Shaping a nanobody against a winged helix-turn-helix regulator

The target is a winged helix-turn-helix transcriptional regulator, or one domain of it: MENLDDFLKITGALNDESRVKILAFLQKYGTLCVCDLQNSLQMIQSRLSRHLKILKDAGFLSVERKGVWAYYGLNENMNSHCKNALNEIQNIKLNLPELNRITQKEKCF

The starting binder is a nanobody: QVQLQESGGGLVMTGGSLRLSCAVSGRTSSLKSMAWFRQAPGKEREFVSGMNLKFGFTYSADSVKDRFTISRDKTKNTVYLQMNSLKPEDTAVYYCAAGLRDGAELTEEEQRSAYWGQGTQVTVSS

A model of the two together, with the target as the first chain:
């Protein structure tokens, strides 16, 4: 099930304020295209892409591509350690921005 | 189709409690979230509390999160809103909604594609 490397990857992914906020944001608003995440979180693309990759590689997120657009959501097959971490995160009082979708929503499909 | 039926509304004194129920029937396999909304006279409908059905994560509006709790009975396909420490400001028609997206909060856009019940009146008197 889980070995030391998997445990360290998961805990390392959680050891960042921005990544915890991304997880909480996706808990609140559900699966989103990367453009809506970027617009809402006011984060430069390269930083957001690295955070999303770290979270995905740790097992928290899944990605689906529709054309050129990537949609990120919570991984339905996440292991129990990831799920327990998300249960803890939902109880943390975080200062999350409002969802701010881009004006050209068609480009996110 | 999906049908939603609210119950449990009524008149209650300030400080009292009510539990609303929302029975869900029909083709429920496409539903990913359930939520409660309310609308007071002359005001816009506002989000109260919601739940992601797959993971069970919940989210409640700040104005109610210490007093209201959303829950689900998986065996009865019923979602509840436990309302404690009720205030006159909580007087509204309460609506159950079922959404097709996986967020715990239904956004305004998602509300337009959601299934809605007919509502149940909650009146809090002093």
């Amino acid at each position: 099930m889980e070995n030391l490397d998997d445990f360290l990857k998961i805990t390392g992914a959680l050891n960042d304020e921005s990544r915890v906020k991304i997880l909480a944001f996706l808990q609140k608003y559900g699966t989103l295209c990367v453009c809506d995440l970027q617009n809402s979180l006011q984060m430069i693309q390269s930083r957001l892409s690295r955070h999303l990759k770290i979270l995905k590689d740790a097992g928290f997120l899944s990605v689906e591509r529709k054309g050129v657009w990537a949609y990120y959501g919570l991984n339905e097959n996440m292991n129990s350690h990831c799920k327990n971490a998300l249960n803890e995160i939902q109880n943390i009082k975080l200062n999350l921005p409002e969802l701010n979708r881009i004006t050209q929503k068609e480009k996110c499909f | 189709q999906v049908q939603l039926q609210e119950s449990g509304g009524g008149l209650v004194m300030t400080g009292g409690s009510l539990r609303l129920s929302c029975a869900v029937s029909g083709r429920t396999s496409s539903l990913k979230s359930m939520a409660w909304f309310r609308q007071a006279p002359g005001k816009e409908r506002e989000f109260v509390s919601g739940m992601n059905l797959k993971f069970g994560f919940t989210y409640s509006a700040d104005s109610v999160k210490d007093r209201f709790t959303i829950s689900r009975d998986k065996t009865k396909n019923t979602v509840y809103l436990q309302m404690n420490s009720l205030k006159p400001e909580d007087t509204a028609v309460y609506y159950c909604a079922a959404g097709l997206r996986d967020g715990a909060e239904l956004t305004e856009e998602e509300q337009r594609s959601a299934y809605w019940g007919q509502g149940t009146q909650v009146t809090v008197s002093s």

The site on the target includes helical residues Gln27 to Tyr29, Lys83, Leu86, Asn87 and Gln90, the strand residue Leu74, and loop residues such as Gly30, Thr31, Glu76, Met78 and Arg101. The nanobody meets it with two loops, CDR2 and CDR3. Numbering runs sequentially along each chain and follows no antibody scheme.

All structures and binding effects here are computed, not measured. Each round mutates the incumbent, the best design so far, and is judged against it.

What happens when the binder's tyrosine 59 goes to aspartate and aspartate 102 to histidine? The result is a large predicted loss. In CDR2, Tyr59 lies against the target's Lys28. In CDR3, Asp102 rests on the target's Gly30 and hydrogen bonds to Thr31, including its backbone. The mutant has no reliable pose, so neither change can be singled out.

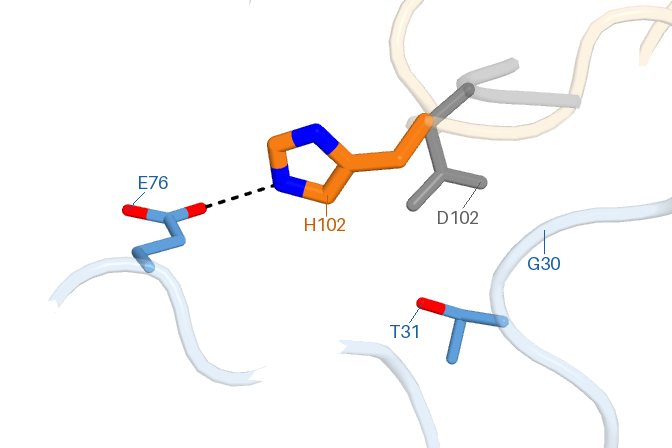
Aspartate 102 to histidine near the target's Gly30, Thr31 and Glu76, with the old side chain gray, the new one orange and target residues blue. These views use one predicted model apiece and draw its polar contacts as dashes; only those that persist from model to model count as bonds in the text.

How does aspartate 102 to leucine fare on its own? It is predicted to bind far worse, and its position on the target is uncertain. Leucine is close to aspartate in shape, but its side chain cannot hydrogen bond, which suggests that the polar links to the target's Thr31 matter.

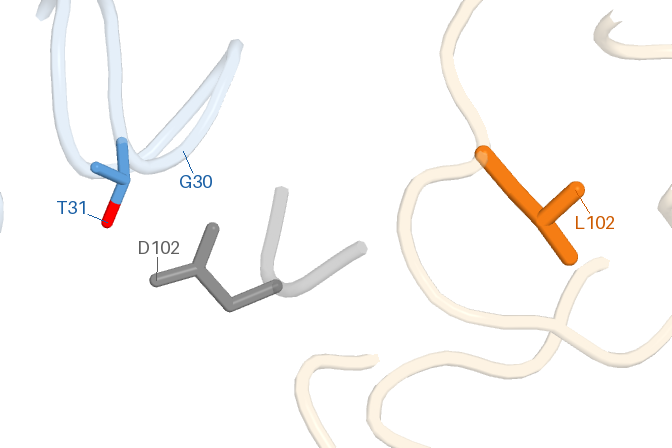
Aspartate 102 to leucine, laid onto the earlier pose beside the target's Gly30 and Thr31.

What about threonine 58 to methionine with aspartate 102 to histidine? The calculation strongly disfavors the pair and gives no dependable pose. The binder's Thr58 bonds to the target's Gln90 through its backbone, which methionine could also do. Suspicion falls on His102, whose ring may not fit where aspartate does, though it is never tested alone.

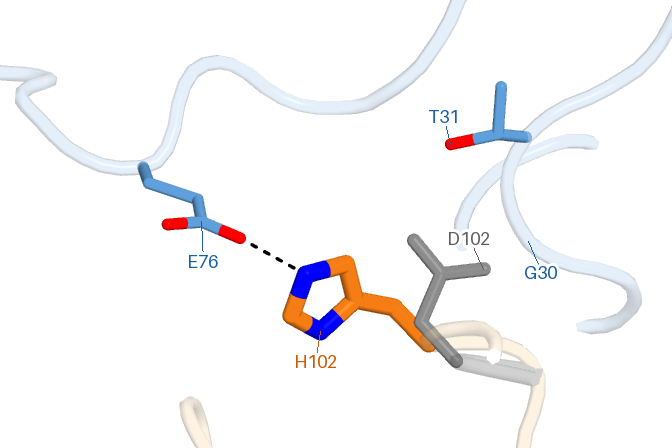
Aspartate 102 to histidine with the target's Gly30, Thr31 and Glu76.

Where do phenylalanine 55 to tyrosine and glycine 103 to leucine lead? They score far below the incumbent. Phe55 in CDR2 nestles against the target's Leu74, Glu76 and Met78, while Gly103 in CDR3 only grazes the stretch from Gln27 to Gly30. Either the added hydroxyl or the added bulk could interfere, and with no trustworthy pose the two cannot be separated.

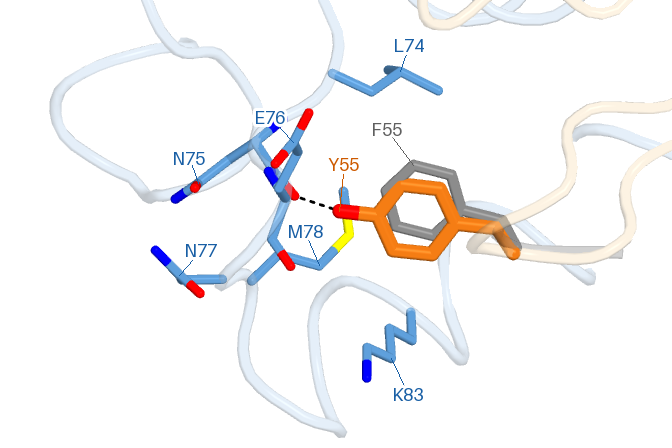
Phenylalanine 55 to tyrosine among the target's Leu74 to Met78 and Lys83.

What comes of tyrosine 59 to histidine with glutamate 110 to alanine? This is a predicted gain, and the mutant becomes the incumbent. His59 keeps a ring against the target's Lys28. Ala110 in CDR3 gives up glutamate's salt bridge to the target's Arg101, and the binder's own Arg101 loses a hydrogen bond to the target's Thr31 backbone. These contacts do not explain the gain, but the salt bridge appears dispensable.

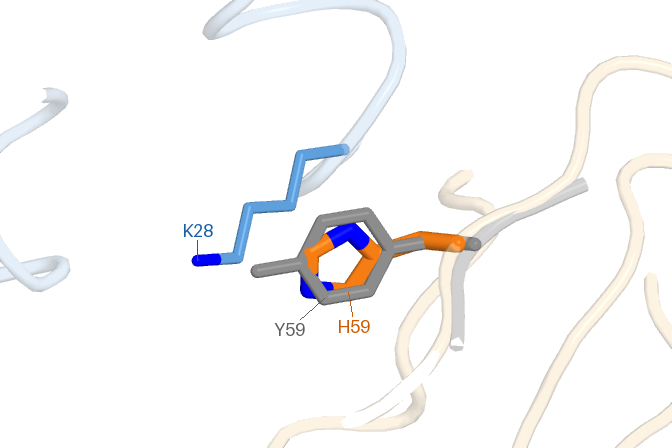
Tyrosine 59 to histidine beside the target's Lys28.

How does the calculation treat glycine 103 to glutamine? It predicts a large loss. The new side chain reaches the target's Tyr29, but the binder's Ala104 loses its backbone hydrogen bond to Gln27. Further off, Phe55 trades the target's Met78 for Asn75, and Phe57 leaves Asn87. Glycine probably lets CDR3 take a close-fitting shape that a side chain disturbs.

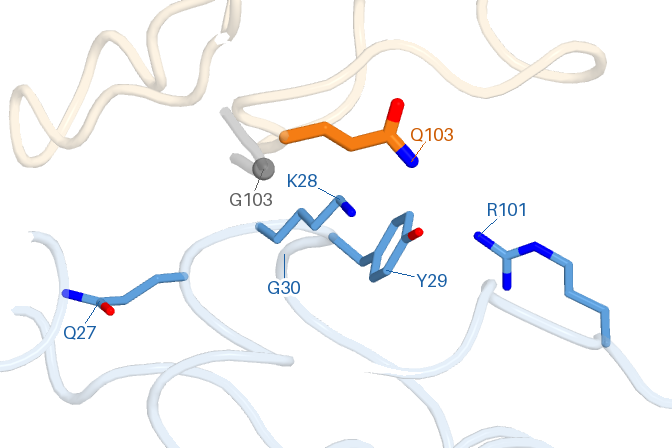
Glycine 103 to glutamine near the target's Gln27 to Gly30 and Arg101.

And glycine 103 to arginine with alanine 104 to phenylalanine? The pair is predicted to destabilize the complex severely. In the incumbent, the backbone of Ala104 bonds to those of the target's Gln27 and Lys28. No credible pose emerges for the mutant. Crowding of that close approach is plausible, though the share owed to Phe104 is unknown.

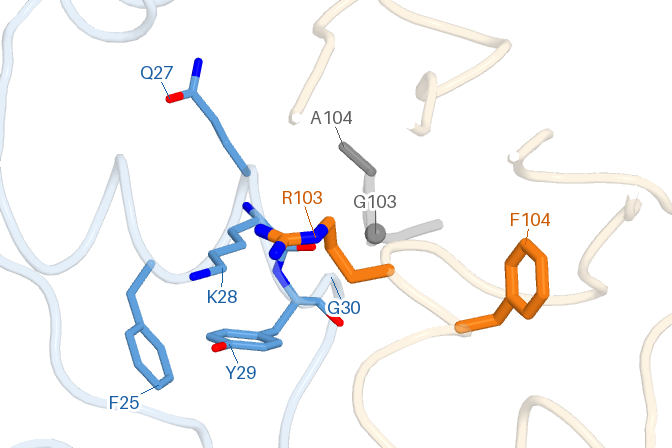
Glycine 103 to arginine and alanine 104 to phenylalanine, laid onto the earlier pose by the target's Phe25 and Gln27 to Gly30.

What does glutamate 105 to tyrosine do in CDR3? It is predicted to bind better, and it is carried forward. Glu105 forms a salt bridge with the target's Lys28. Tyr105 gives that up, keeps both the backbone hydrogen bond and the packing with Lys28, and adds contact with Tyr29. An aromatic ring covering both residues seems to be worth more than the charge pair, perhaps because surface salt bridges must compete with water.

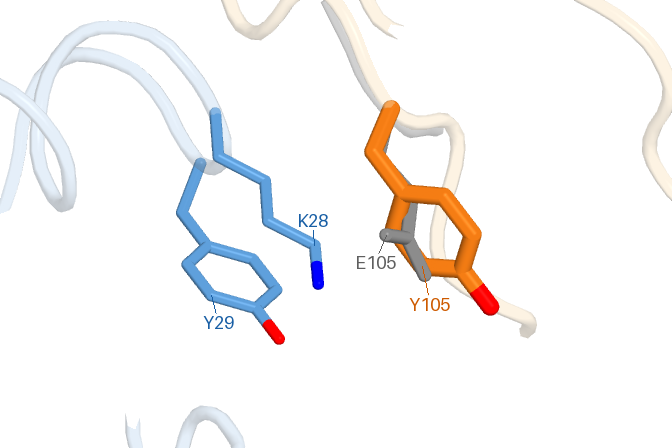
Glutamate 105 to tyrosine with the target's Lys28 and Tyr29.

What if aspartate 102 goes to asparagine? The prediction is about level, so the incumbent stays. Asn102 keeps the contact with the target's Gly30 and the hydrogen bonds to Thr31, though it packs less against the latter. The binder's Phe55 also picks up the target's Lys83. Set beside leucine and histidine, this suggests that position 102 needs a small hydrogen-bonding group, with the charge optional.

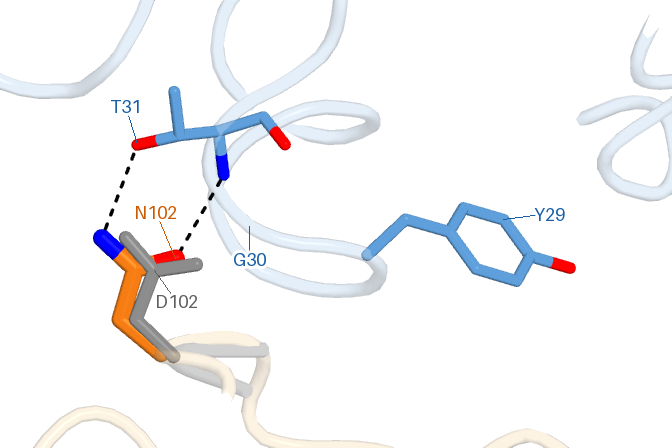
Aspartate 102 to asparagine next to the target's Tyr29, Gly30 and Thr31.

How does phenylalanine 55 to lysine turn out? It scores far below the incumbent and cannot be placed with confidence. Lysine might seem a partner for the target's Glu76, but the phenyl ring also covers Leu74 and Met78. A charged side chain probably suits that greasy patch poorly.

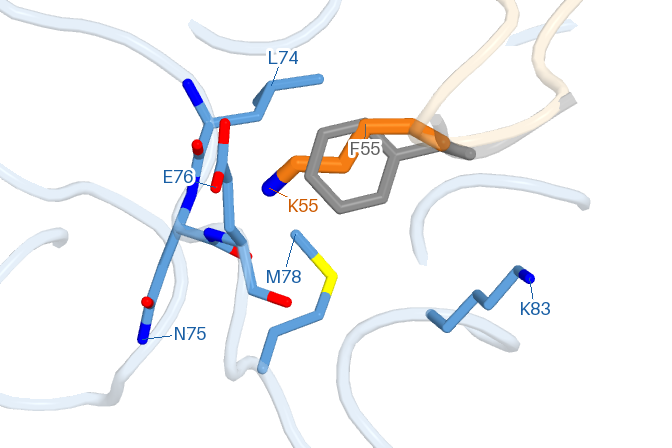
Phenylalanine 55 to lysine, laid onto the earlier pose among the target's Leu74, Asn75, Glu76, Met78 and Lys83.

What follows from phenylalanine 57 to tryptophan with glycine 103 to serine? A large predicted loss follows. In CDR2, Trp57 keeps the target's Gln27, Leu74 and Leu86 but exchanges Asn87 for Gln90. Ser103 touches Tyr29, and the binder's Arg101 regains its bond to the Thr31 backbone, yet Ala104 again loses its bond to Gln27. That echo of the glutamine mutant points to position 103, without clearing tryptophan.

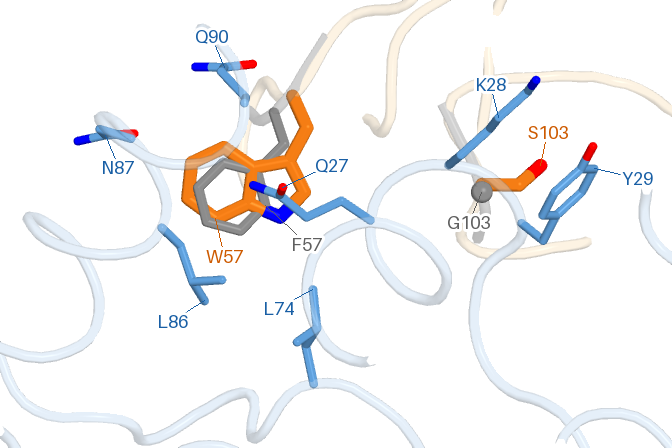
Phenylalanine 57 to tryptophan and glycine 103 to serine, with the target's Gln27 to Tyr29, Leu74, Leu86, Asn87 and Gln90.

What is the effect of lysine 54 to phenylalanine with alanine 110 to aspartate? The calculation favors this pair, which becomes the incumbent. Phe54 in CDR2 leans on the target's Glu76, as lysine did, and Asp110 has no lasting contact with the target. Meanwhile the binder's Arg101 gains hydrogen bonds to the backbone of the target's Tyr29 and Thr31. The benefit may therefore be indirect, and neither mutation can claim it alone.

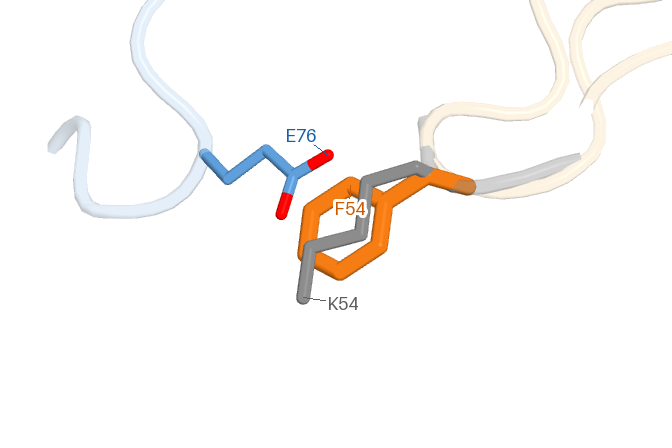
Lysine 54 to phenylalanine beside the target's Glu76.

How do phenylalanine 54 to arginine and threonine 58 to tyrosine compare? They score about the same as the incumbent and are not kept. Arg54 stays against the target's Glu76 and bonds to its backbone. Tyr58 retains the backbone bond to Gln90, packs against that residue and hydrogen bonds to Asn91, while the binder's Phe55 slips off Asn75. The extra contacts bring no net predicted benefit.

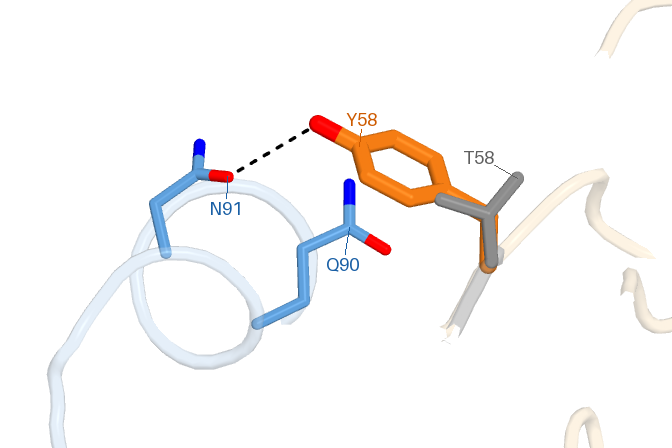
Threonine 58 to tyrosine with the target's Gln90 and Asn91.

And threonine 58 to isoleucine by itself? Predicted binding is essentially unchanged, and threonine stays. Ile58 makes the same backbone hydrogen bond to the target's Gln90. A bond made by the main chain can survive a change of side chain, which probably explains the tolerance here.

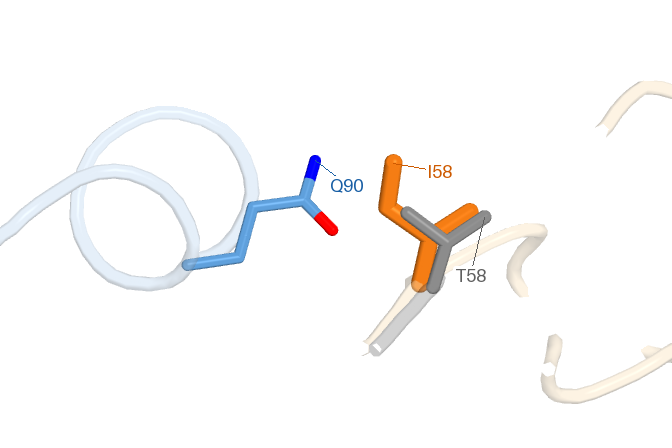
Threonine 58 to isoleucine beside the target's Gln90.

What about phenylalanine 55 to leucine with histidine 59 back to tyrosine? The calculation finds little difference, and the incumbent holds. Leu55 keeps the target's Leu74 and Glu76 but loses Asn75, Met78 and a backbone hydrogen bond to Lys83. Tyr59 rests on Lys28 and adds a hydrogen bond to it. Each change may be harmless, or one may offset the other.

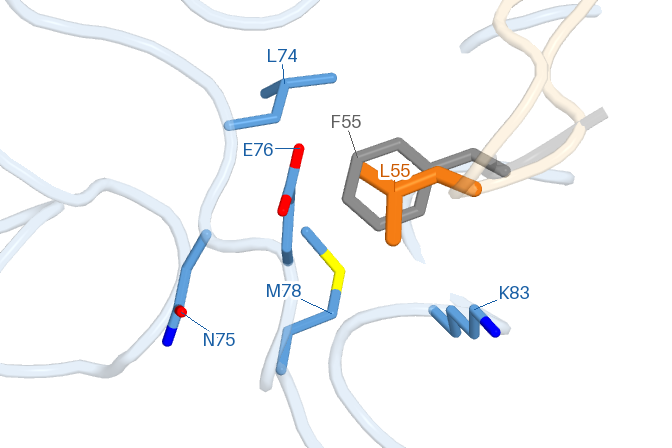
Phenylalanine 55 to leucine among the target's Leu74, Asn75, Glu76, Met78 and Lys83.

What happens when tyrosine 105 goes back to glutamate? The reversal is predicted to bind worse and is dropped. The salt bridge with the target's Lys28 returns, but the contact with Tyr29 goes, and the binder's Phe55 loses Asn75. Tested in both directions, the ring is favored over the charge.

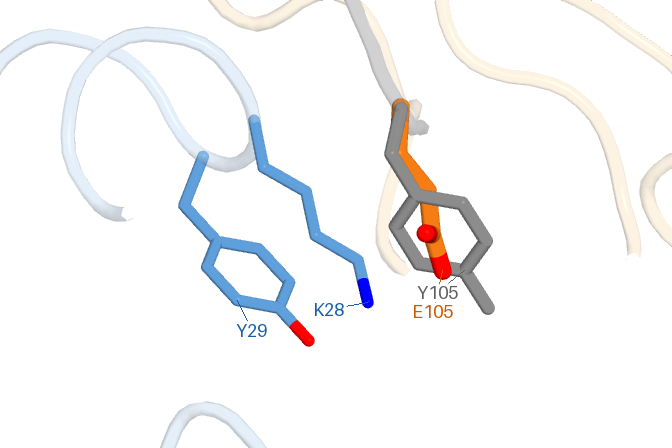
Tyrosine 105 to glutamate with the target's Lys28 and Tyr29.

The best design overall carries lysine 54 to phenylalanine, tyrosine 59 to histidine, glutamate 105 to tyrosine and glutamate 110 to aspartate. It is predicted to bind far better than the start, with a confidently modelled interface: QVQLQESGGGLVMTGGSLRLSCAVSGRTSSLKSMAWFRQAPGKEREFVSGMNLFFGFTHSADSVKDRFTISRDKTKNTVYLQMNSLKPEDTAVYYCAAGLRDGAYLTEEDQRSAYWGQGTQVTVSS

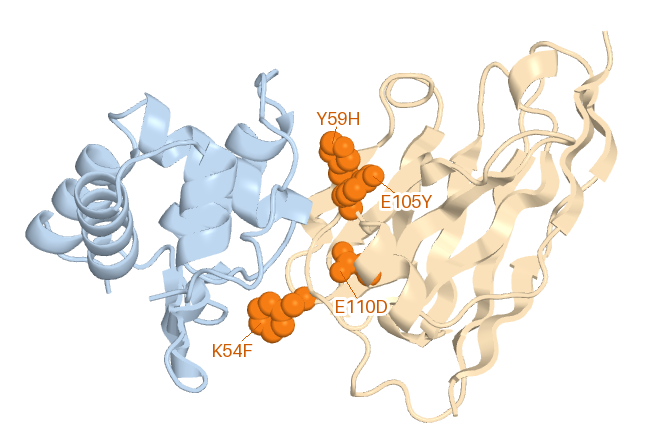
The whole final complex, with the target pale blue, the binder pale orange and side chains that differ from the start as orange spheres.

For this target, the predictions favor a CDR3 that lies close along Gln27 to Thr31. That means aspartate or asparagine at binder position 102, glycine at 103, the backbone bonds of Ala104, and tyrosine at 105 to cover the target's Lys28 and Tyr29. The binder's Arg101 adds bonds to the target's backbone, and its Glu109 pairs with the target's Arg101, though neither is mutated here.

In CDR2, they favor a nonpolar side chain at 55 against the target's Leu74, Phe57 over Leu74 and Leu86, and histidine or tyrosine at 59 against Lys28. Positions 54, 58 and 110 appear more forgiving. The calculations advise against any side chain at 103, leucine or probably histidine at 102, lysine at 55, and trading the ring at 105 for a salt bridge.